The target is Peptidase S24-like, from Halobacteria.

Target sequence: MTRPSPAAALNGVQVGNICDKGNHRIRTGDIAVVYATYYDADGWVVRRVMCDCGSRTIGLPTDGADEVIVEAVWWAGRLVGVKTVDRSRP

Starting nanobody, numbered sequentially along the chain: QVQLQESGGGLVQPGGSLRLSCAASGFIFHDYNMSWVRQAPGEGREWVSSIGFYHDSEYYADSVKGRFTIARDNVKNTLYLLMDSLKSDDTAVYYCARADTAGDEDSWGQGTQVTVSS

All structures and binding outcomes here are computed predictions, not measurements.

## Round 1

Do S to N at position 35, S to K at 50 and Y to L at 59 make a stronger or weaker binder than the starting design?

Far weaker, by prediction. In CDR2, Y59 lies against target I31, E71, V73 and K83 and hydrogen-bonds to E71, a bond leucine's side chain cannot make. The serines, beside target W75 and V73, may have little room to grow. The variant has no reliable pose, so these explanations are inferences.

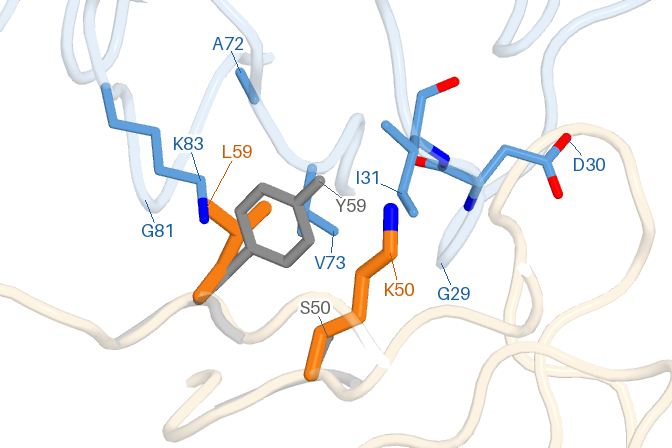
Y to L at 59 and S to K at 50, overlaid on the earlier pose near target I31, V73 and K83, with old side chains gray, new ones orange and target residues blue. Dashes in these pictures mark polar contacts in a single prediction; the text counts only contacts that most of the models share.

## Round 2

Does D to G at position 56 compromise recognition of the target?

Yes, predicted recognition suffers badly. This CDR2 aspartate has no steady contact with the target, and the variant cannot be placed confidently, so contacts do not explain the loss.

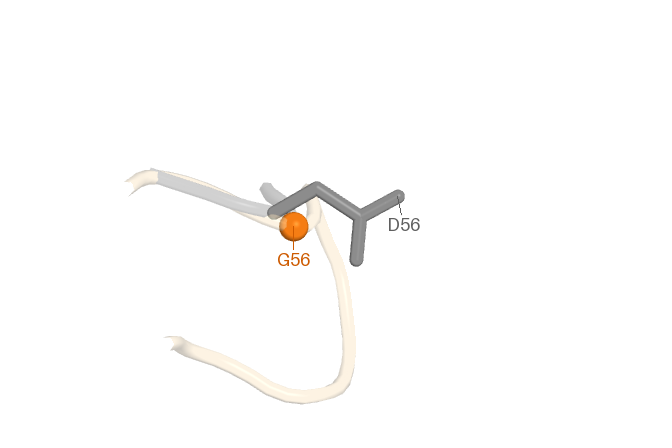
D to G at 56, with no target residue close enough to draw.

## Round 3

In which direction do G to A at position 52, Y to P at 54 and Y to L at 59 push binding?

Sharply downward, in the model. Within CDR2, G52 only grazes target I31, and Y54 target D52. Losing Y59's broad contact or constraining the loop with proline could hurt, but no dependable pose emerges to tell.

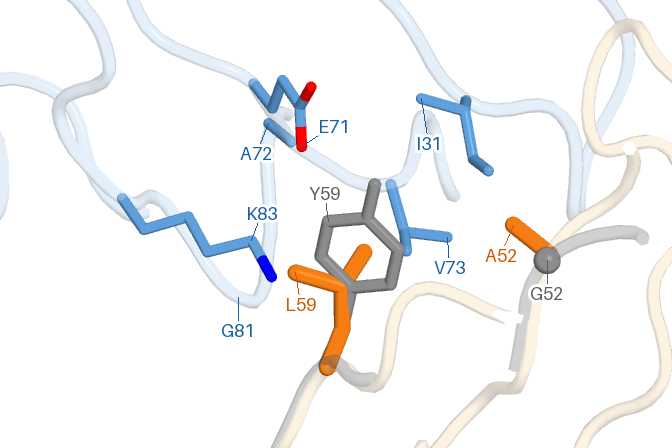
Y to L at 59 and G to A at 52, overlaid on the earlier pose near target I31, E71 and V73.

## Round 4

Does a variant with N to D at position 33, S to E at both 50 and 57, and Y to W at 59 outperform the running best?

No, it is predicted to underperform badly, with no clear pose. Three light contacts become acidic, including S57 near target E71, where like charges could repel. Tryptophan keeps position 59 aromatic but is bulkier and lacks the hydroxyl.

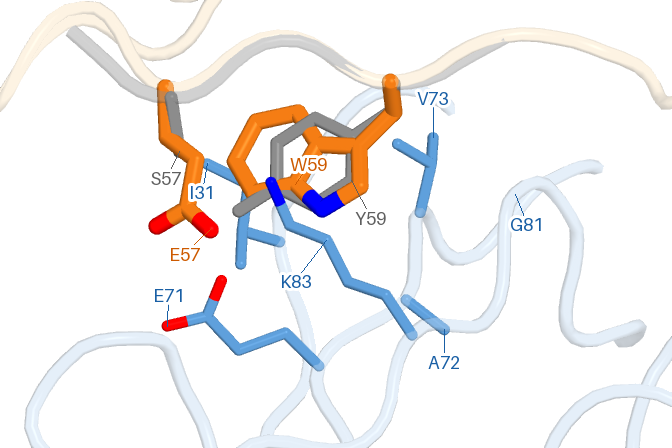
Y to W at 59 and S to E at 57, overlaid on the earlier pose near target I31, E71 and K83.

## Round 5

Does A to H at position 99 give a stronger or weaker binder than the running best?

Stronger, by prediction, and it becomes the running best. In CDR3, alanine touches only target G29. Histidine, larger and polar, also reaches target T28 and W75 and hydrogen-bonds to the T28 backbone. Binder N33 gains a hydrogen bond to the backbone of target G29, and the binder's T101 backbone gains one to target R27. Fuller engagement of this stretch plausibly explains the gain.

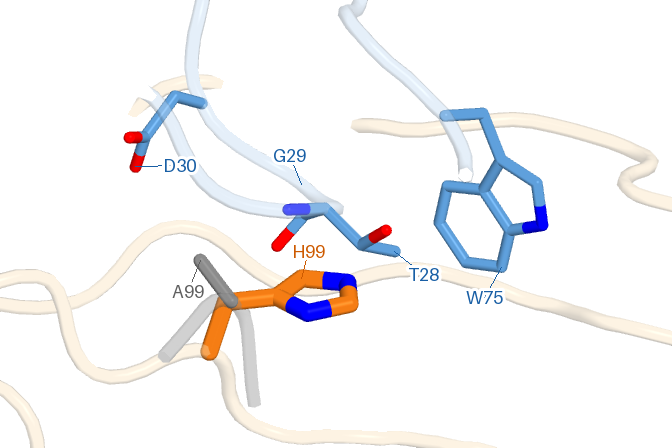
A to H at 99, beside target T28, G29, D30 and W75.

## Round 6

Do N to Q at position 33, S to R at 35, Y to E at 59 and T to S at 101 compromise recognition?

Yes, modelled recognition is severely compromised, leaving no trustworthy pose. Glutamate at 59 would face the like-charged target E71, and arginine may crowd target W75. The newly gained hydrogen bonds from binder N33 and T101 may also suffer.

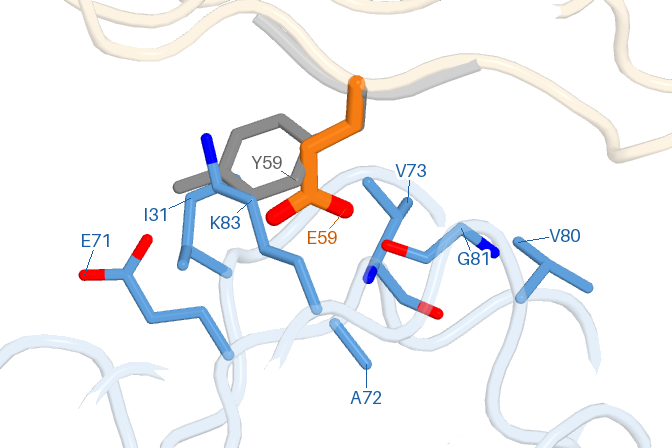
Y to E at 59, overlaid on the earlier pose near target I31, E71 and K83.

## Round 7

Which way do Y to V at position 59, T to K at 101 and G to E at 103 move binding?

Steeply downward, by prediction, with the pose uncertain. Valine is probably too short to cover tyrosine's patch. Both CDR3 positions sit by target R27, which could repel a lysine at 101.

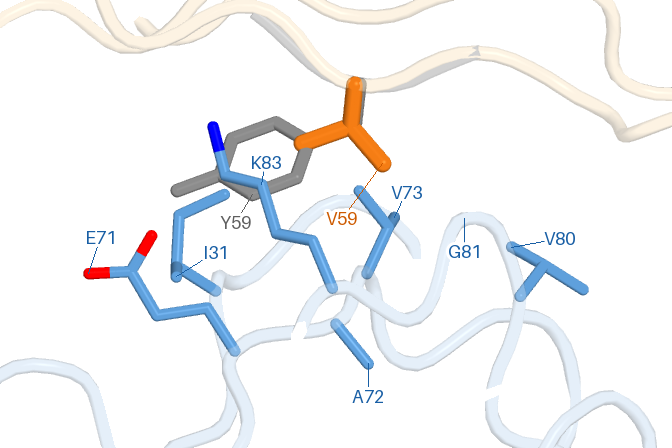
Y to V at 59, overlaid on the earlier pose near target I31, E71 and V73.

## Round 8

Is it correct that Y to R at position 59, H to P at 99, D to G at 100 and D to F at 106 improve on the running best?

No, computed binding falls far short. The side chains that hydrogen-bond to target E71 and T28 both go, while binder D100 and D106 only brush the target beforehand. No reliable pose results, and no single edit can be blamed.

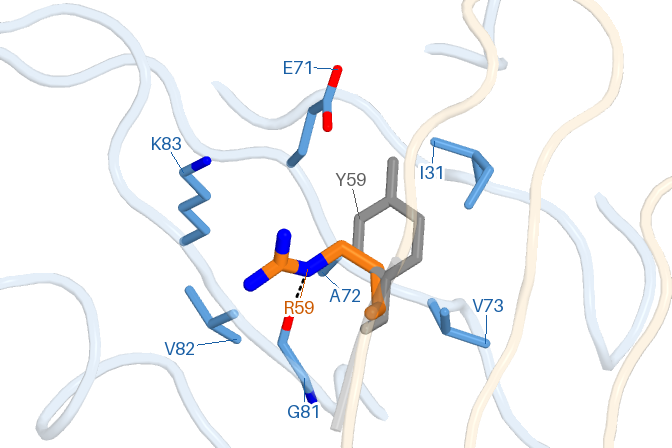
Y to R at 59, beside target I31, E71 and K83.

## Round 9

Is the binder stronger or weaker with S to Y at position 35, E to D at 58 and G to N at 103?

Much weaker, the model predicts, even with Y59 intact. The small CDR1 serine rests against target W75, where a ring may not fit. Binder E58 bonds to target K83 through its backbone, and G103 merely skims target R27. Crowding is a reasonable guess, though no firm pose confirms it.

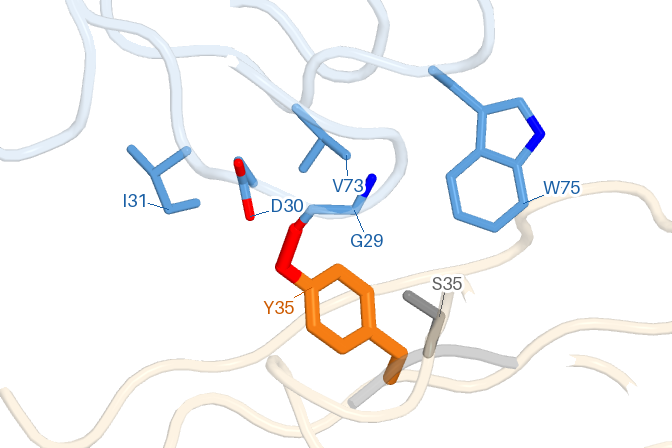
S to Y at 35, beside target I31, V73 and W75.

## Round 10

Does recognition suffer with Y to S at position 59, H to T at 99 and G to W at 103?

Yes, predicted recognition drops greatly, and the pose is unresolved. Serine keeps a hydroxyl but lacks the ring that carries it toward target E71. Threonine may lose histidine's reach to target W75, and tryptophan adds bulk near target R27.

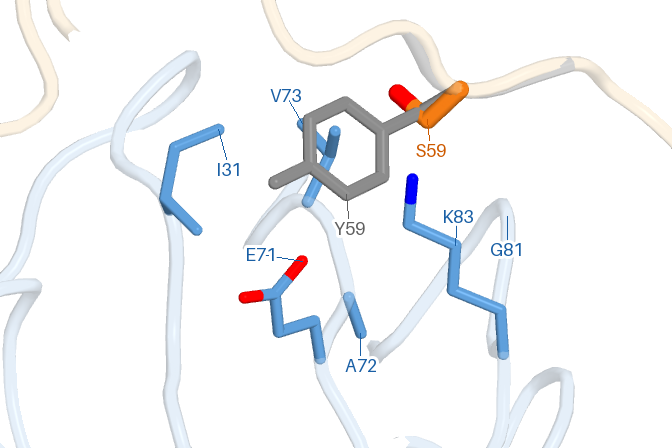
Y to S at 59, overlaid on the earlier pose near target I31, E71 and V73.

## Round 11

Where do S to F at positions 35 and 50 and Y to H at 59 push binding?

Far downward, in the model, with no convincing pose. Target V73 and W75 are hydrophobic, but two phenyl rings may overfill the space the serines occupy beside them. Histidine offers a smaller, more polar ring at 59.

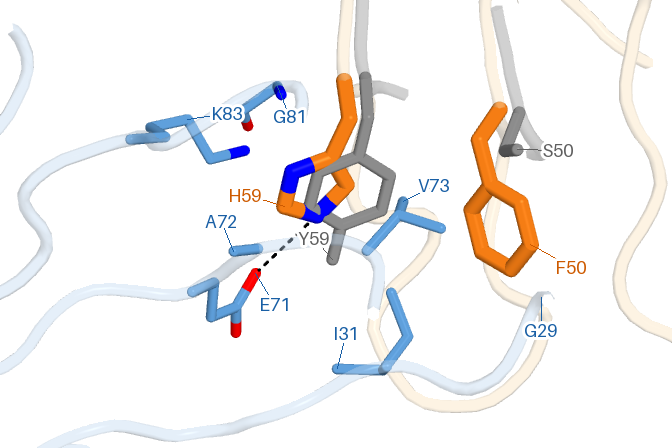
Y to H at 59 and S to F at 50, beside target I31, E71 and V73.

## Round 12

Does a variant with S to E at position 35, S to N at 50, Y to P at 59 and G to P at 103 beat the running best?

No, it is predicted to trail far behind and cannot be placed reliably. Charge arrives beside target W75, a larger polar group beside target V73, and the tyrosine ring disappears. The prolines may also distort CDR2 and CDR3.

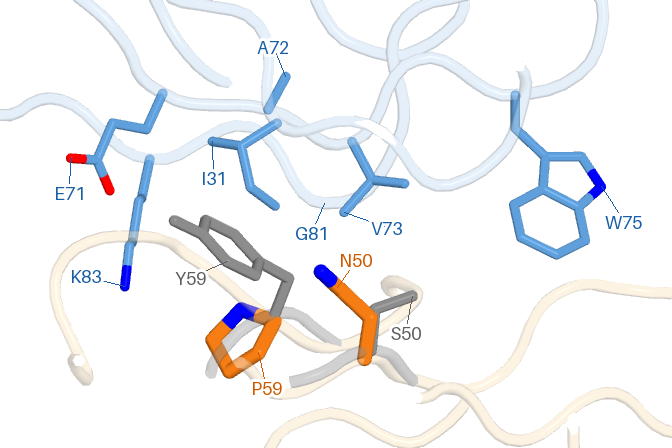
Y to P at 59 and S to N at 50, overlaid on the earlier pose near target E71, V73 and W75.

## Round 13

Do H to S at position 30, G to S at 52, H to P at 99 and T to D at 101 strengthen or weaken binding?

Neither: predicted binding is about on par, so the running best stays. Proline keeps contact with target G29 but loses T28 and W75, D101 only grazes target R27, and binder N33 loses its hydrogen bond. In possible compensation, binder S52 and S50 settle against target I31 and V73, respectively. Position 30 makes no steady contact either way.

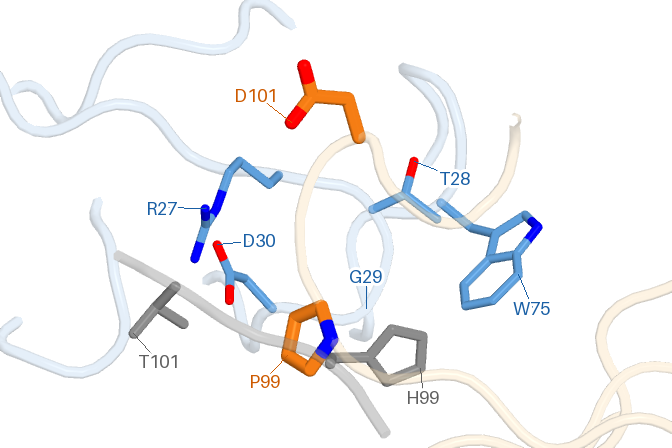
H to P at 99 and T to D at 101, beside target R27, T28 and G29.

## Round 14

Does Y to R at position 59 alone compromise recognition?

Yes, modelled recognition falls drastically, with no credible pose. This isolates position 59. Arginine could in principle pair with target E71, but it lacks a ring to lay against target I31 and V73 and brings positive charge near target K83. The site appears to suit tyrosine's combination of ring and hydroxyl.

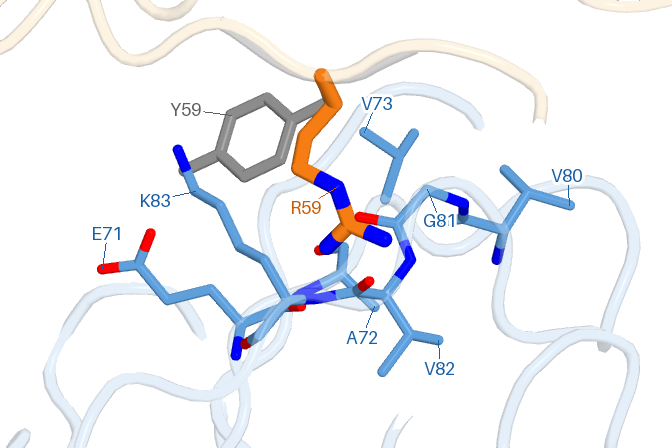
Y to R at 59, overlaid on the earlier pose near target E71, V73 and K83.

## Round 15

In which direction do N to Y at position 33, Y to H at 59, G to A at 103 and D to Y at 106 send binding?

Strongly downward, by prediction, with the pose again in doubt. The edits replace side chains that hydrogen-bond to target G29 and E71. That may matter more than altering the faint CDR3 contacts with target R27 and T28.

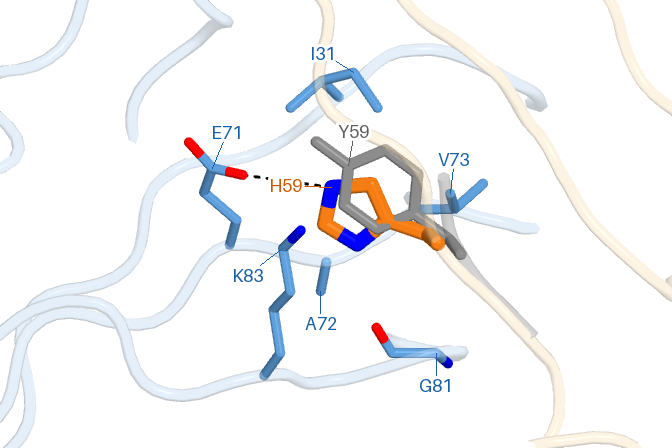
Y to H at 59, beside target I31, E71 and V73.

## Round 16

Is it correct that a variant with Y to K at position 54, H to P at 99 and T to D at 101 outperforms the running best?

Yes, it is predicted to bind better, and all three edits carry forward. In CDR2, K54 meets the oppositely charged target D52, where tyrosine has no steady contact. D101 trades a backbone hydrogen bond for a salt bridge with target R27, and P99 nestles against target R27, G29 and D30. The hydrogen bonds from binder H99 and N33 go, but binder D100 gains a backbone-to-backbone bond with target T28, and binder S50 closes on target V73.

Round 13 shares both CDR3 edits without the salt bridge or the gain, so their value seems to depend on the accompanying edits.

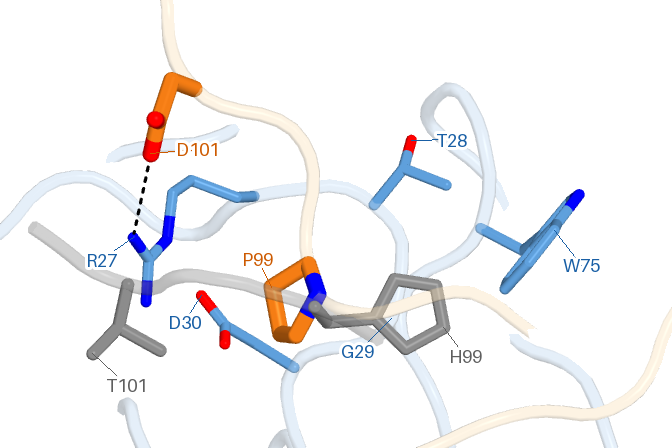
H to P at 99 and T to D at 101, beside target R27, G29 and D30.

## Round 17

Does H to Y at position 55 make a stronger or weaker binder?

Neither: computed binding is about level, and the edit is not kept. The CDR2 histidine hydrogen-bonds to target R56, which tyrosine only brushes, suggesting that this bond adds little.

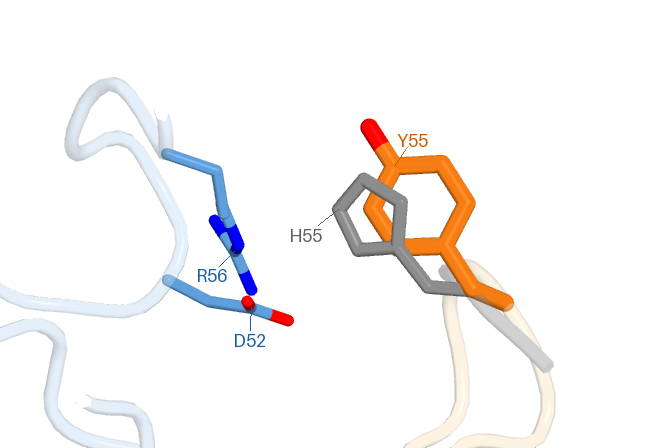
H to Y at 55, beside target D52 and R56.

## Round 18

Do D to G at position 56, S to T at 57, E to T at 58 and D to G at 104 compromise recognition?

No, predicted recognition improves, and all four edits are kept. Positions 56 and 104 still lack steady contacts, 57 still skims target E71 and K83, and 58 keeps its backbone bond to K83. Binder D106 gains contact with target T28 as D100 loses its bond there.

These contacts do not clearly explain the gain. Shedding negative charge is no simple answer either, since the edit at 56 alone fares very poorly in the starting design.

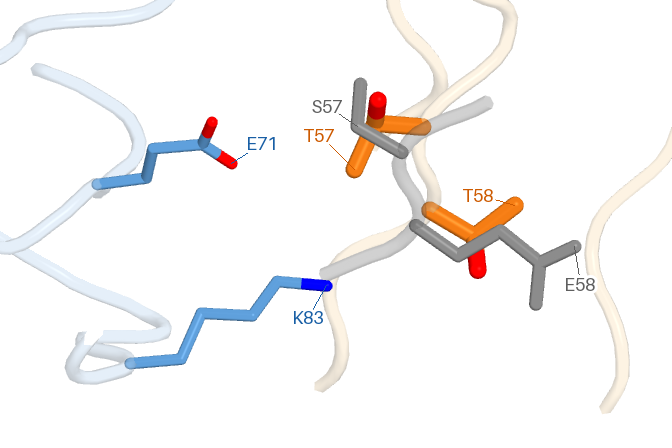
S to T at 57 and E to T at 58, beside target E71 and K83.

## What this target wants

The round 18 design is the overall best, predicted to bind far better than the start and modelled with a confident interface. Its new residues are K54, G56, T57, T58, P99, D101 and G104.

Final sequence: QVQLQESGGGLVQPGGSLRLSCAASGFIFHDYNMSWVRQAPGEGREWVSSIGFKHGTTYYADSVKGRFTIARDNVKNTLYLLMDSLKSDDTAVYYCARPDDAGGEDSWGQGTQVTVSS

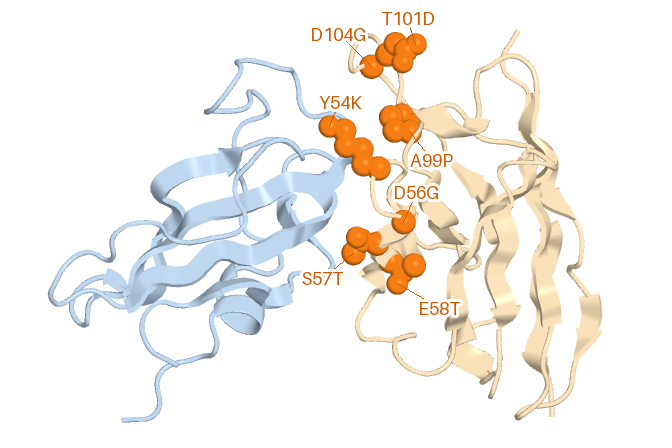
The final complex, with the target pale blue, the binder pale orange and side chains that differ from the start as orange spheres.

The predictions favor tyrosine at binder position 59, covering target I31, V73 and K83 and hydrogen-bonding to E71. Every variant replacing it fares far worse, though only arginine is tested alone. Framework V37 and W47, never edited, supply hydrophobic contact around target W75. Nearby, small serines at 35 and 50 appear preferred, although larger residues are tried only alongside other edits.

Around this core, the predictions favor K54, P99 and D101 as a set: a positive charge by target D52, a compact ring by target G29 and a negative charge by target R27. Histidine at 99 also improves on alanine. In the final model, binder N33 hydrogen-bonds to target D30, and position 58 holds target K83 through its backbone, with threonine as it does with glutamate.

The predictions argue against replacing Y59, adding bulk or charge at 35 and 50, and assuming that an edit such as glycine at 56 behaves the same alone as in a group.